Student: The target is the bacterial ribonuclease VapC, with this sequence: MGQLVMASSSIIYIDTSIFIYTVEGNPDYYSLLQPLWSKFQLGEIEIISSELILMETLVVPLRNANNALIADYEQLLLSSDMRLISISQSVLSQAATLRATTNLKTPDAIHAATALSVNCTQFITNDKAFRNVSGLPVVVLSEVLAS

The starting design is a 69-residue minibinder: KKKLTKAERFFLIQLIRYLDDKENGEDDEEAKDLIRKMADYLKRKYGIYYENSDYGDYDAFRDFIKSIL

Modelled complex:
């Protein structure tokens, strides 16, 4: 059973699935993710994502009128020191290139392009498709859990 | 008056849940290190003291966090 390995001062990019696992308490991953969030809280690492996650995490809770879950996502995203990167023209142009050269869909291409723009130390996801992106330091959660 | 942020409260609740899955006194160096560091963080930033030096007493730390949430 593996563990996430993160050096002090690492810049960790996480995709939307990681936020969902955290906020909704995914029973398979919440223990694996605890050191990530504790180190972030302690200031030992930076956690970065795209502003796109504001839309991605809220769609289902809004559809279901789940006000408690909406509040939980907002607490994590808006009141923490986590850095959310704006979707710039530069990011969109790179995302288009990634869509043209990989099988990534638009949200994933925006995440990958954003992560490349900040030169993250690790890109944590549970979607193996991100490995198709050259230069992206992908860590797949399910593979860490199995190792 | 310094108050824990909403994000800090959220992450402390997650830490308590993580500790709930462990047997009290279990020899888990990572859990003990997280408790030590989090206790130091609360002291430095908020002046909130955890006075138990046995970081393997996960039940005591959980009860402490519950008292400040």
């Amino acid at each position: 059973m593996g563990q996430l390995v993160m050096a002090s001062s690492s810049i960790i990019y996480i995709d939307t699935s990681i936020f969902i696992y955290t906020v909704e308490g995914n029973p398979d991953y919440y223990s694996l993710l605890q050191p990530l969030w504790s180190k972030f809280q302690l200031g030992e690492i930076e956690i970065i994502s795209s502003e796109l996650i504001l839309m991605e995490t809220l769609v289902v809770p809004l559809r279901n009128a789940n006000n408690a879950l909406i509040a939980d996502y907002e607490q994590l995203l808006l009141s923490s020191d986590m850095r959310l990167i704006s979707i710039s023209q530069s990011v969109l142009s790179q995302a288009a290139t990634l869509r043209a050269t990989t099988n990534l869909k638009t949200p994933d291409a925006i995440h990958a392009a954003t992560a490349l723009s900040v030169n993250c130390t690790q890109f944590i996801t549970n979607d193996k498709a991100f490995r198709n992106v050259s230069g992206l330091p992908v860590v797949v959660l399910s593979e860490v859990l199995a190792s | 008056k310094k108050k824990l942020t909403k994000a800090e409260r959220f992450f402390l609740i997650q830490l308590i849940r993580y500790l709930d899955d462990k047997e009290n006194g279990e020899d888990d160096e990572e859990a003990k290190d997280l408790i030590r560091k989090m206790a130091d963080y609360l002291k430095r930033k908020y002046g909130i003291y955890y006075e138990n030096s046995d970081y393997g007493d996960y039940d005591a730390f959980r009860d402490f966090i519950k008292s400040i949430l």

Where do they meet?

Tutor: Mostly along target helices. The binder's first helix lays F10 against target T22, V23 and L76, and F11 against target W37, F40, Q41 and L76, then continues toward target Y30 and Q34. Its second helix covers target P35, S38, Q41 and L42 and forms a salt bridge with E44. All the structures and binding effects we discuss are computed predictions, not measurements.

Student: Each candidate is built from the current lead and compared with it, beginning with the starting design. What happens with K6->R and L34->F?

Tutor: The pair ranks worse. In the lead, binder K6 on helix 1 rests against target Q75, and binder L34 on helix 2 against target S38. Arginine keeps the charge, while phenylalanine adds a rigid ring. The candidate cannot be placed reliably on the target, so its contacts offer no explanation.

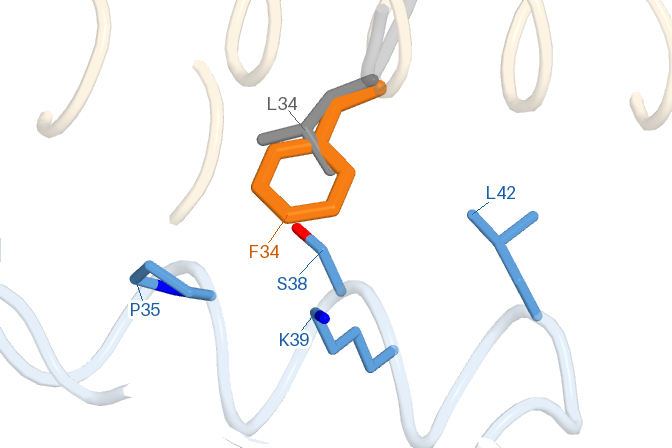
L34->F beside target P35, S38, K39 and L42, with the old side chain gray, the new one orange and target residues blue. Throughout, dashed lines are the polar contacts of just the one model drawn; the text follows the consensus of the predictions, so the two can differ.

Student: How about L34->I with K37->I?

Tutor: Computed binding goes down. Binder K37 lies against target L42 and pairs with the negative E44, a salt bridge that isoleucine cannot make. That is a plausible cost, but the new arrangement is uncertain, and the change in branching beside target S38 may matter too.

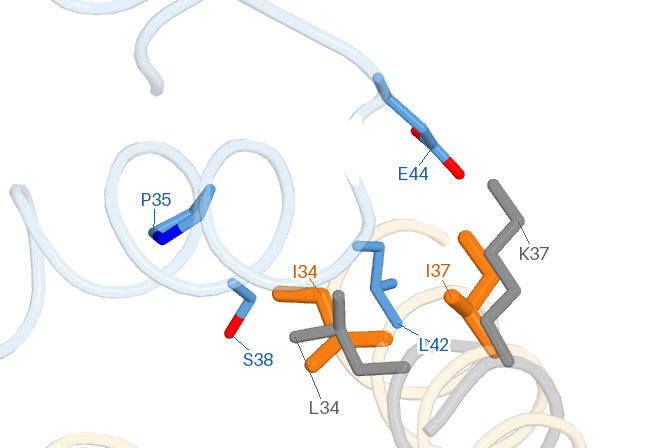
K37->I and L34->I with target P35, S38, L42 and E44.

Student: And L15->V with Y41->F?

Tutor: That candidate scores below the starting design. Binder L15 touches target Q34, and binder Y41 touches target L42. Both mutations trim something: valine has less reach, and phenylalanine lacks the hydroxyl. Without a dependable model of the complex, neither can be singled out.

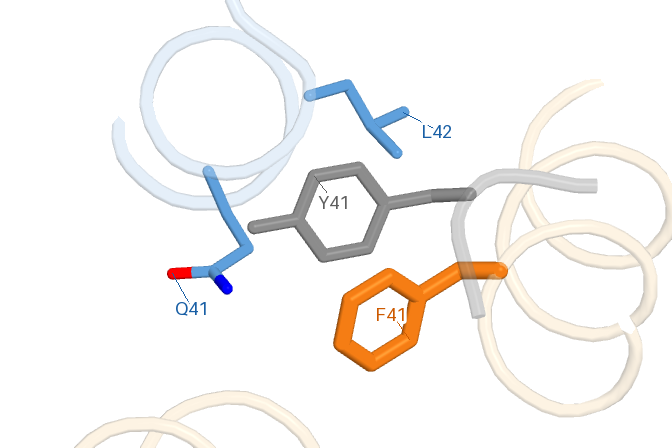
Y41->F next to target Q41 and L42.

Student: What do F11->K and L34->N do?

Tutor: They are expected to reduce affinity. Binder F11 sits in the largely hydrophobic patch around target W37, F40 and L76, where a lysine charge would probably be costly to bury. Asparagine also removes a nonpolar surface beside target S38. This is inference from the old contacts, since the new ones are unresolved.

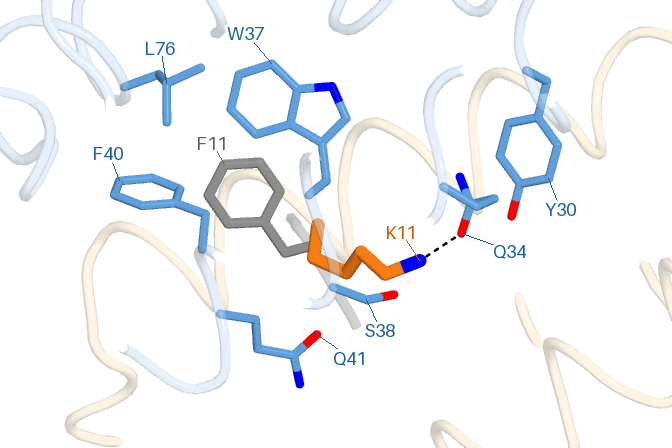
F11->K among target Y30, Q34, W37, S38, F40, Q41 and L76.

Student: What about E8->Q and E30->K?

Tutor: They come out behind in the prediction, so the starting design remains the lead. Binder E8 leans on target Q41, while binder E30 hydrogen-bonds to target Q3 and touches P35. One negative charge is neutralized and the other reversed, and lysine's side chain cannot accept a hydrogen bond. No clear binding geometry emerges to show which matters.

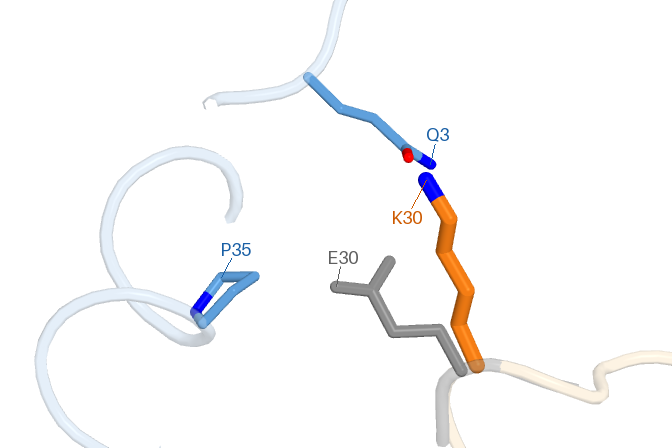
E30->K near target Q3 and P35, with the variant laid onto the earlier design's pose.

Student: How does E8->D with L42->Y fare?

Tutor: It ranks far better and becomes the current lead. Binder D8 hydrogen-bonds to target Q41, which the longer glutamate only rests against, so the shorter side chain may position the same charge more suitably. On binder helix 2, L42 has no consistent target contact, and its replacement Y42 just grazes target Q41. Elsewhere, binder F10 gains contact with target D72, binder R17 hydrogen-bonds to the backbone of target T22, and binder E30 settles against target Q3. The credit belongs to the pair.

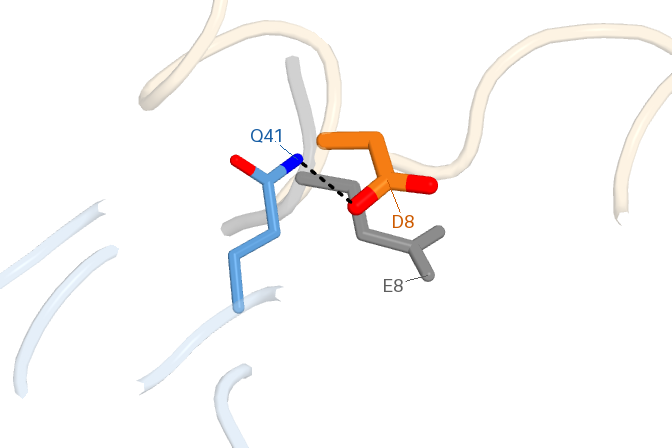
E8->D beside target Q41.

Student: From that lead, what do D8->Y and Y42->P give?

Tutor: Computed binding goes down sharply. A bulky ring replaces the aspartate that bonds to target Q41, and proline enters binder helix 2, where its missing backbone NH could disrupt the helix. Either might be responsible, but the candidate's placement is too uncertain to tell.

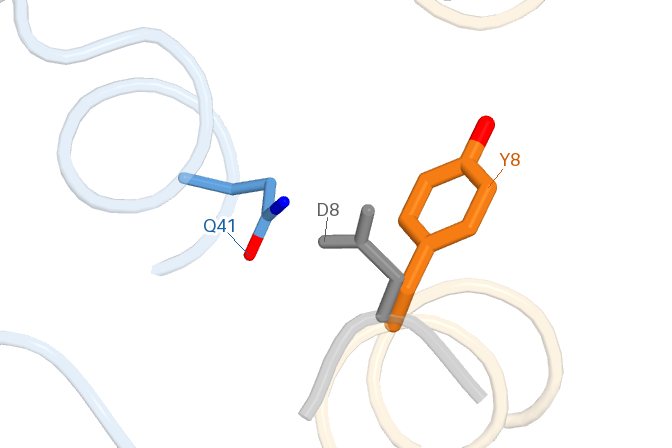
D8->Y beside target Q41.

Student: And K6->D with I13->R?

Tutor: This pair is expected to enhance affinity, and both mutations join the lead. Binder I13 on helix 1 has no lasting target contact, whereas R13 forms a salt bridge with target D72 and a hydrogen bond to Q75. Arginine's long, positive side chain suits that acidic, polar edge. Binder D6 only brushes target Q75, where K6 makes fuller contact. R13 looks the likelier contributor, though no candidate isolates it.

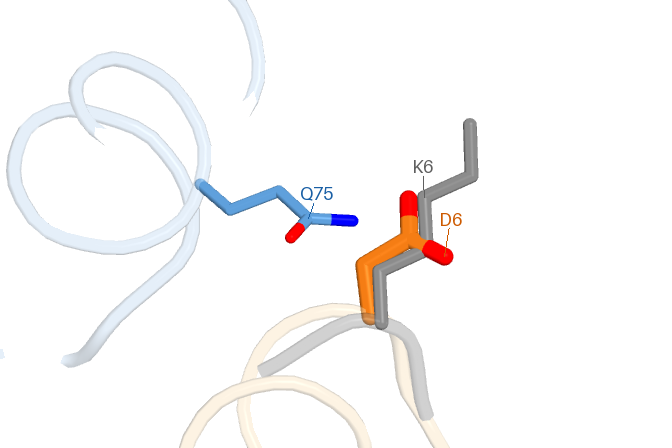
K6->D next to target Q75.

Student: What happens with F10->Y and F11->Y?

Tutor: The candidate scores far below the current lead. The two binder phenylalanines cover much of the target's nonpolar surface, including V23, W37, F40 and L76. Tyrosine keeps each ring but adds a hydroxyl that needs room and a hydrogen-bond partner. These patches may offer neither, although there is no trustworthy structure to check.

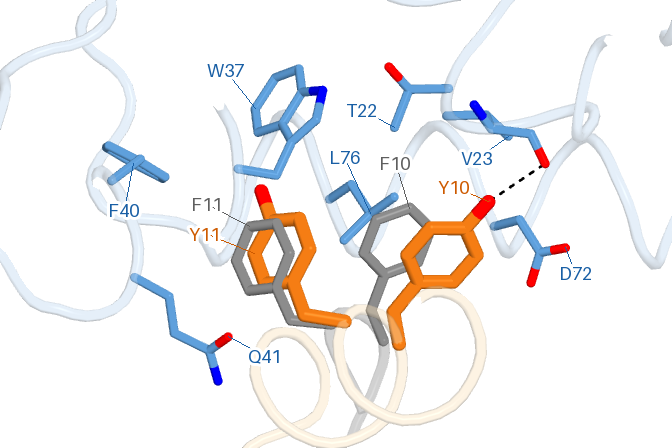
F10->Y and F11->Y with target T22, V23, W37, F40, Q41, D72 and L76.

Student: How about L15->S and R17->F?

Tutor: They rank far worse. In the lead, binder L15 meets target Q34, and binder R17 lies along target G25 and Y30. Serine offers less surface and favors helices less, while phenylalanine gives up arginine's flexibility and hydrogen-bond donors. These remain possible causes, as the prediction settles on no clear complex.

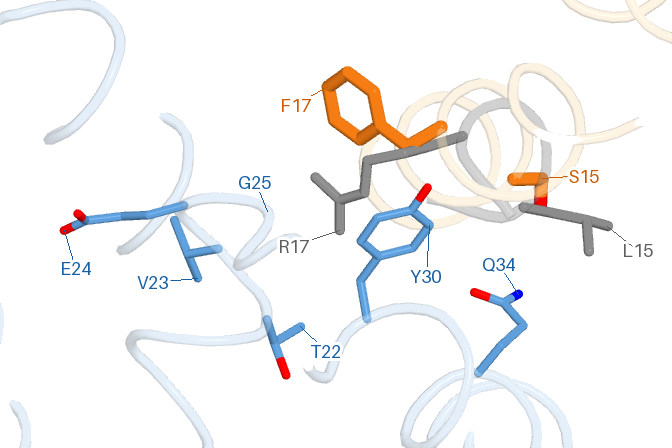
R17->F and L15->S with target T22, V23, E24, G25, Y30 and Q34.

Student: What about D8->R with Q14->N?

Tutor: It comes out far behind in the prediction. Binder R8 still hydrogen-bonds to target Q41, through that residue's backbone, and binder N14, like Q14, only skims target T22 and Q34. Binder A7 and L34 gain contacts with target S79 and S38, respectively. However, binder F10 loses target D72 and Q75, and binder F11 loses target L76. The long arginine may shift helix 1 and loosen both rings.

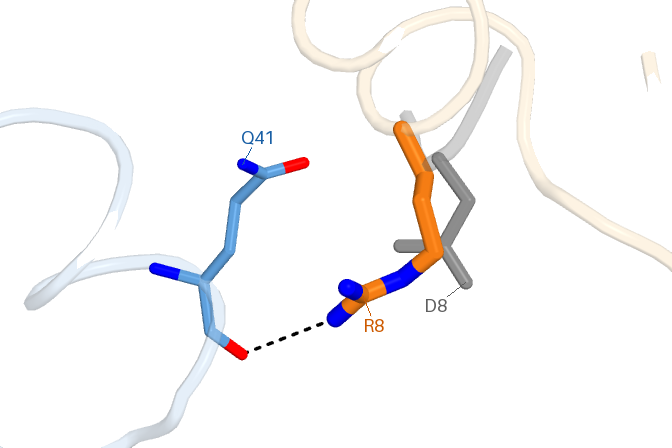
D8->R beside target Q41.

Student: And L15->M with I65->L?

Tutor: Computed binding goes up, and both are carried forward. Binder M15 touches target Q34 just as leucine does, and binder D6 now rests more fully on target Q75. Binder position 65, on helix 3, makes no regular target contact before or after. Flexible methionine may fit more comfortably, or leucine may support the helix, but the contacts do not really explain the gain.

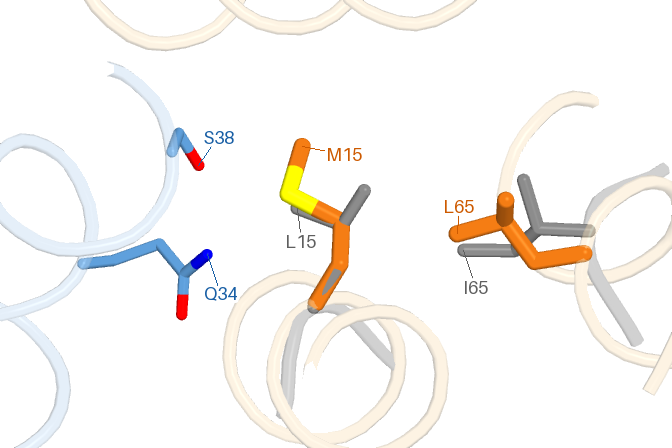
L15->M and I65->L, shown with target Q34 and S38.

Student: What do Q14->T and L34->H do?

Tutor: They score below the current lead. Binder T14 turns a glancing touch into a hydrogen bond with target Q34, and binder H34 keeps leucine's contact with target P35. But binder M38 loses target Q41 and L42, and binder K37 ends up near the similarly positive target K39. A disturbed helix 2 may outweigh the new bond.

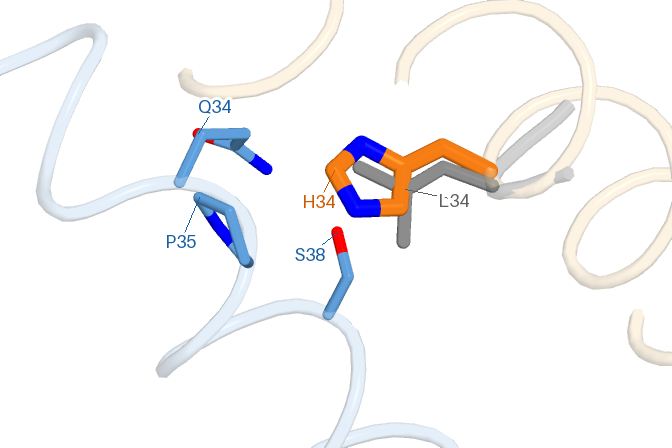
L34->H near target Q34, P35 and S38.

Student: How does D6->E with M15->F compare?

Tutor: It ranks about level, and the lead stays as it is. Binder F15 keeps the contact with target Q34, suggesting there is room for a large nonpolar side chain. Binder E6 scarcely reaches target Q75, and binder F10 and R13 lose their contacts with that glutamine. Those losses are either minor or offset by the new ring.

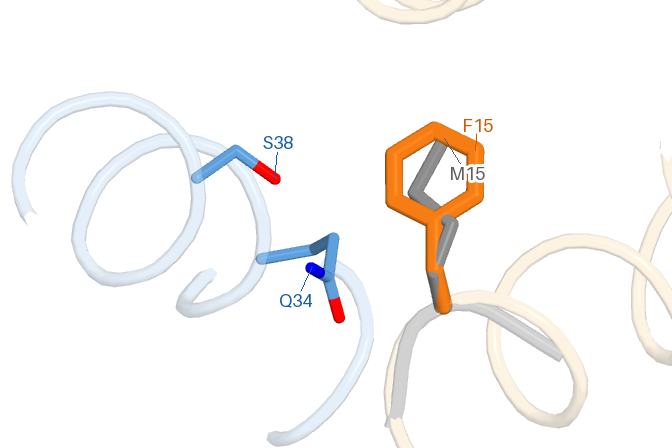
M15->F beside target Q34 and S38.

Student: What about A7->Q and M38->Y?

Tutor: They are expected to reduce affinity. Binder Q7 keeps alanine's contact with target S80 and adds a hydrogen bond to the backbone of target D81. Binder Y38 trades methionine's packing against target Q41 and L42 for packing and hydrogen bonds with target S38 and Q41. Meanwhile, binder F10 comes away from target T22 and V23. The added polar bonds apparently fail to repay the lost nonpolar contact.

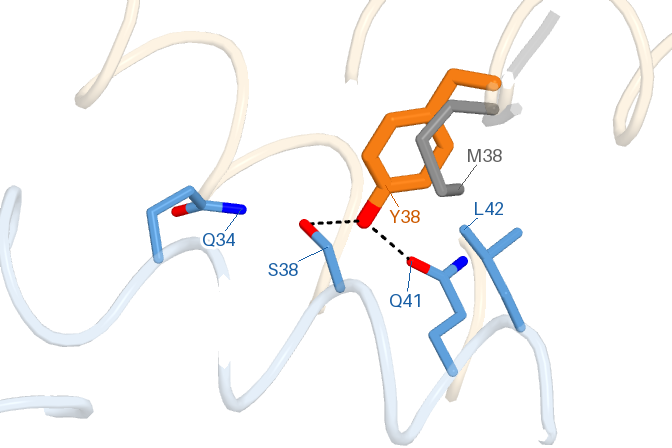
M38->Y among target Q34, S38, Q41 and L42.

Student: And F10->V with K37->H?

Tutor: Computed binding drops steeply. Binder F10 spans target T22, V23, Q75 and L76, while the small valine reaches only D72. Binder H37, shorter than lysine and mostly neutral, loses both target L42 and the salt bridge with E44. Binder E30 also parts from target Q3, and binder M38 from target Q41 and L42. Both helices lose contacts, so the blame cannot be assigned to one mutation.

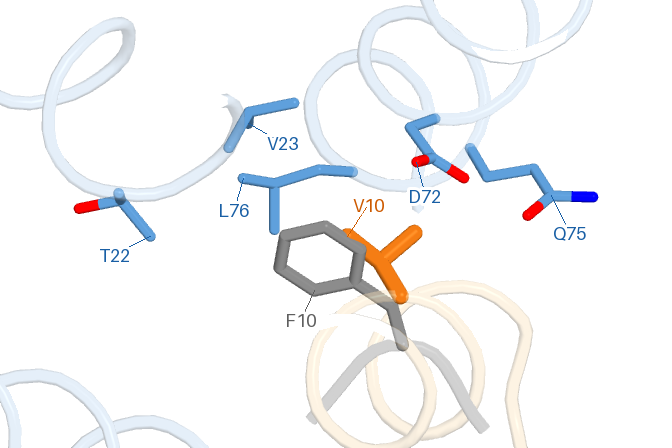
F10->V with target T22, V23, D72, Q75 and L76.

Student: What happens with D6->E and F11->Y?

Tutor: The candidate ranks far worse. Binder E6 keeps contact with target Q75 and adds a hydrogen bond. Binder Y11 stays against target W37, F40 and Q41 but loses L76. Binder A7 also loses target S80, and binder F10 and R13 lose target Q75. Since D6->E also appears in a candidate that ranks level, the added hydroxyl is the stronger suspect.

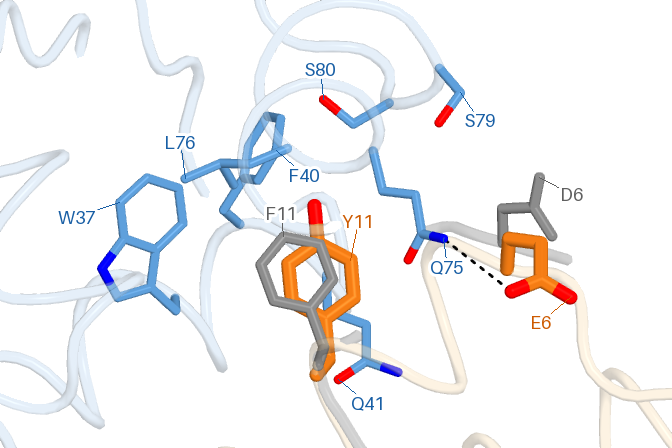
F11->Y and D6->E with target W37, F40, Q41, Q75, L76, S79 and S80.

Student: Which design is best overall?

Tutor: The one carrying K6->D, E8->D, I13->R, L15->M, L42->Y and I65->L. It ranks far better than the start, and its interface is predicted with confidence. Its sequence is: KKKLTDADRFFLRQMIRYLDDKENGEDDEEAKDLIRKMADYYKRKYGIYYENSDYGDYDAFRDFLKSIL

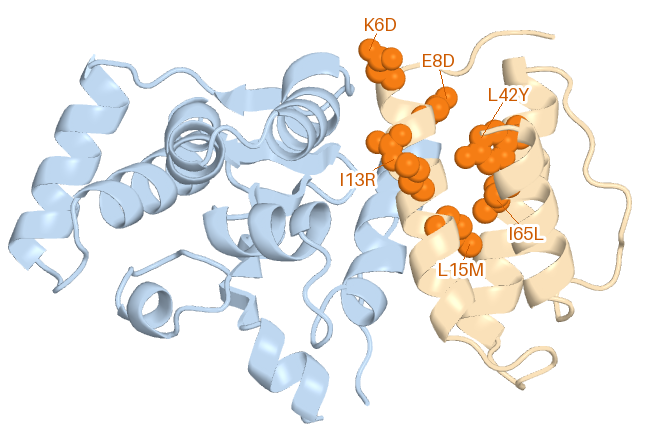
The final complex, with the target pale blue, the binder pale orange and side chains that differ from the start as orange spheres.

Student: So what does this target want from a binder?

Tutor: The predictions favor phenylalanines at binder positions 10 and 11, covering the nonpolar surface around target V23, W37, F40 and L76. Around them, they favor polar side chains of suitable reach: a short aspartate at 8 for target Q41, and a long arginine at 13 for target D72 and Q75. Binder position 15 seems to suit a sizeable nonpolar residue against target Q34, while binder R17, Y18 and D21 extend the interface over target Y30 and S31.

On helix 2, the favored design keeps binder L34 by target P35, binder K37 paired with target E44, and binder M38 and Y41 over target Q41 and L42. Binder Y42 hydrogen-bonds to target Q41 in the final model.

The predictions argue against shrinking the phenylalanines or giving them hydroxyls or charge, and against bulky residues at 8, small ones at 15, loss of the lysine at 37 and proline in helix 2. Because the mutations come in pairs, these preferences are inferences. Across the candidates, a new hydrogen bond tends to accompany better predicted binding only when the existing nonpolar contacts survive.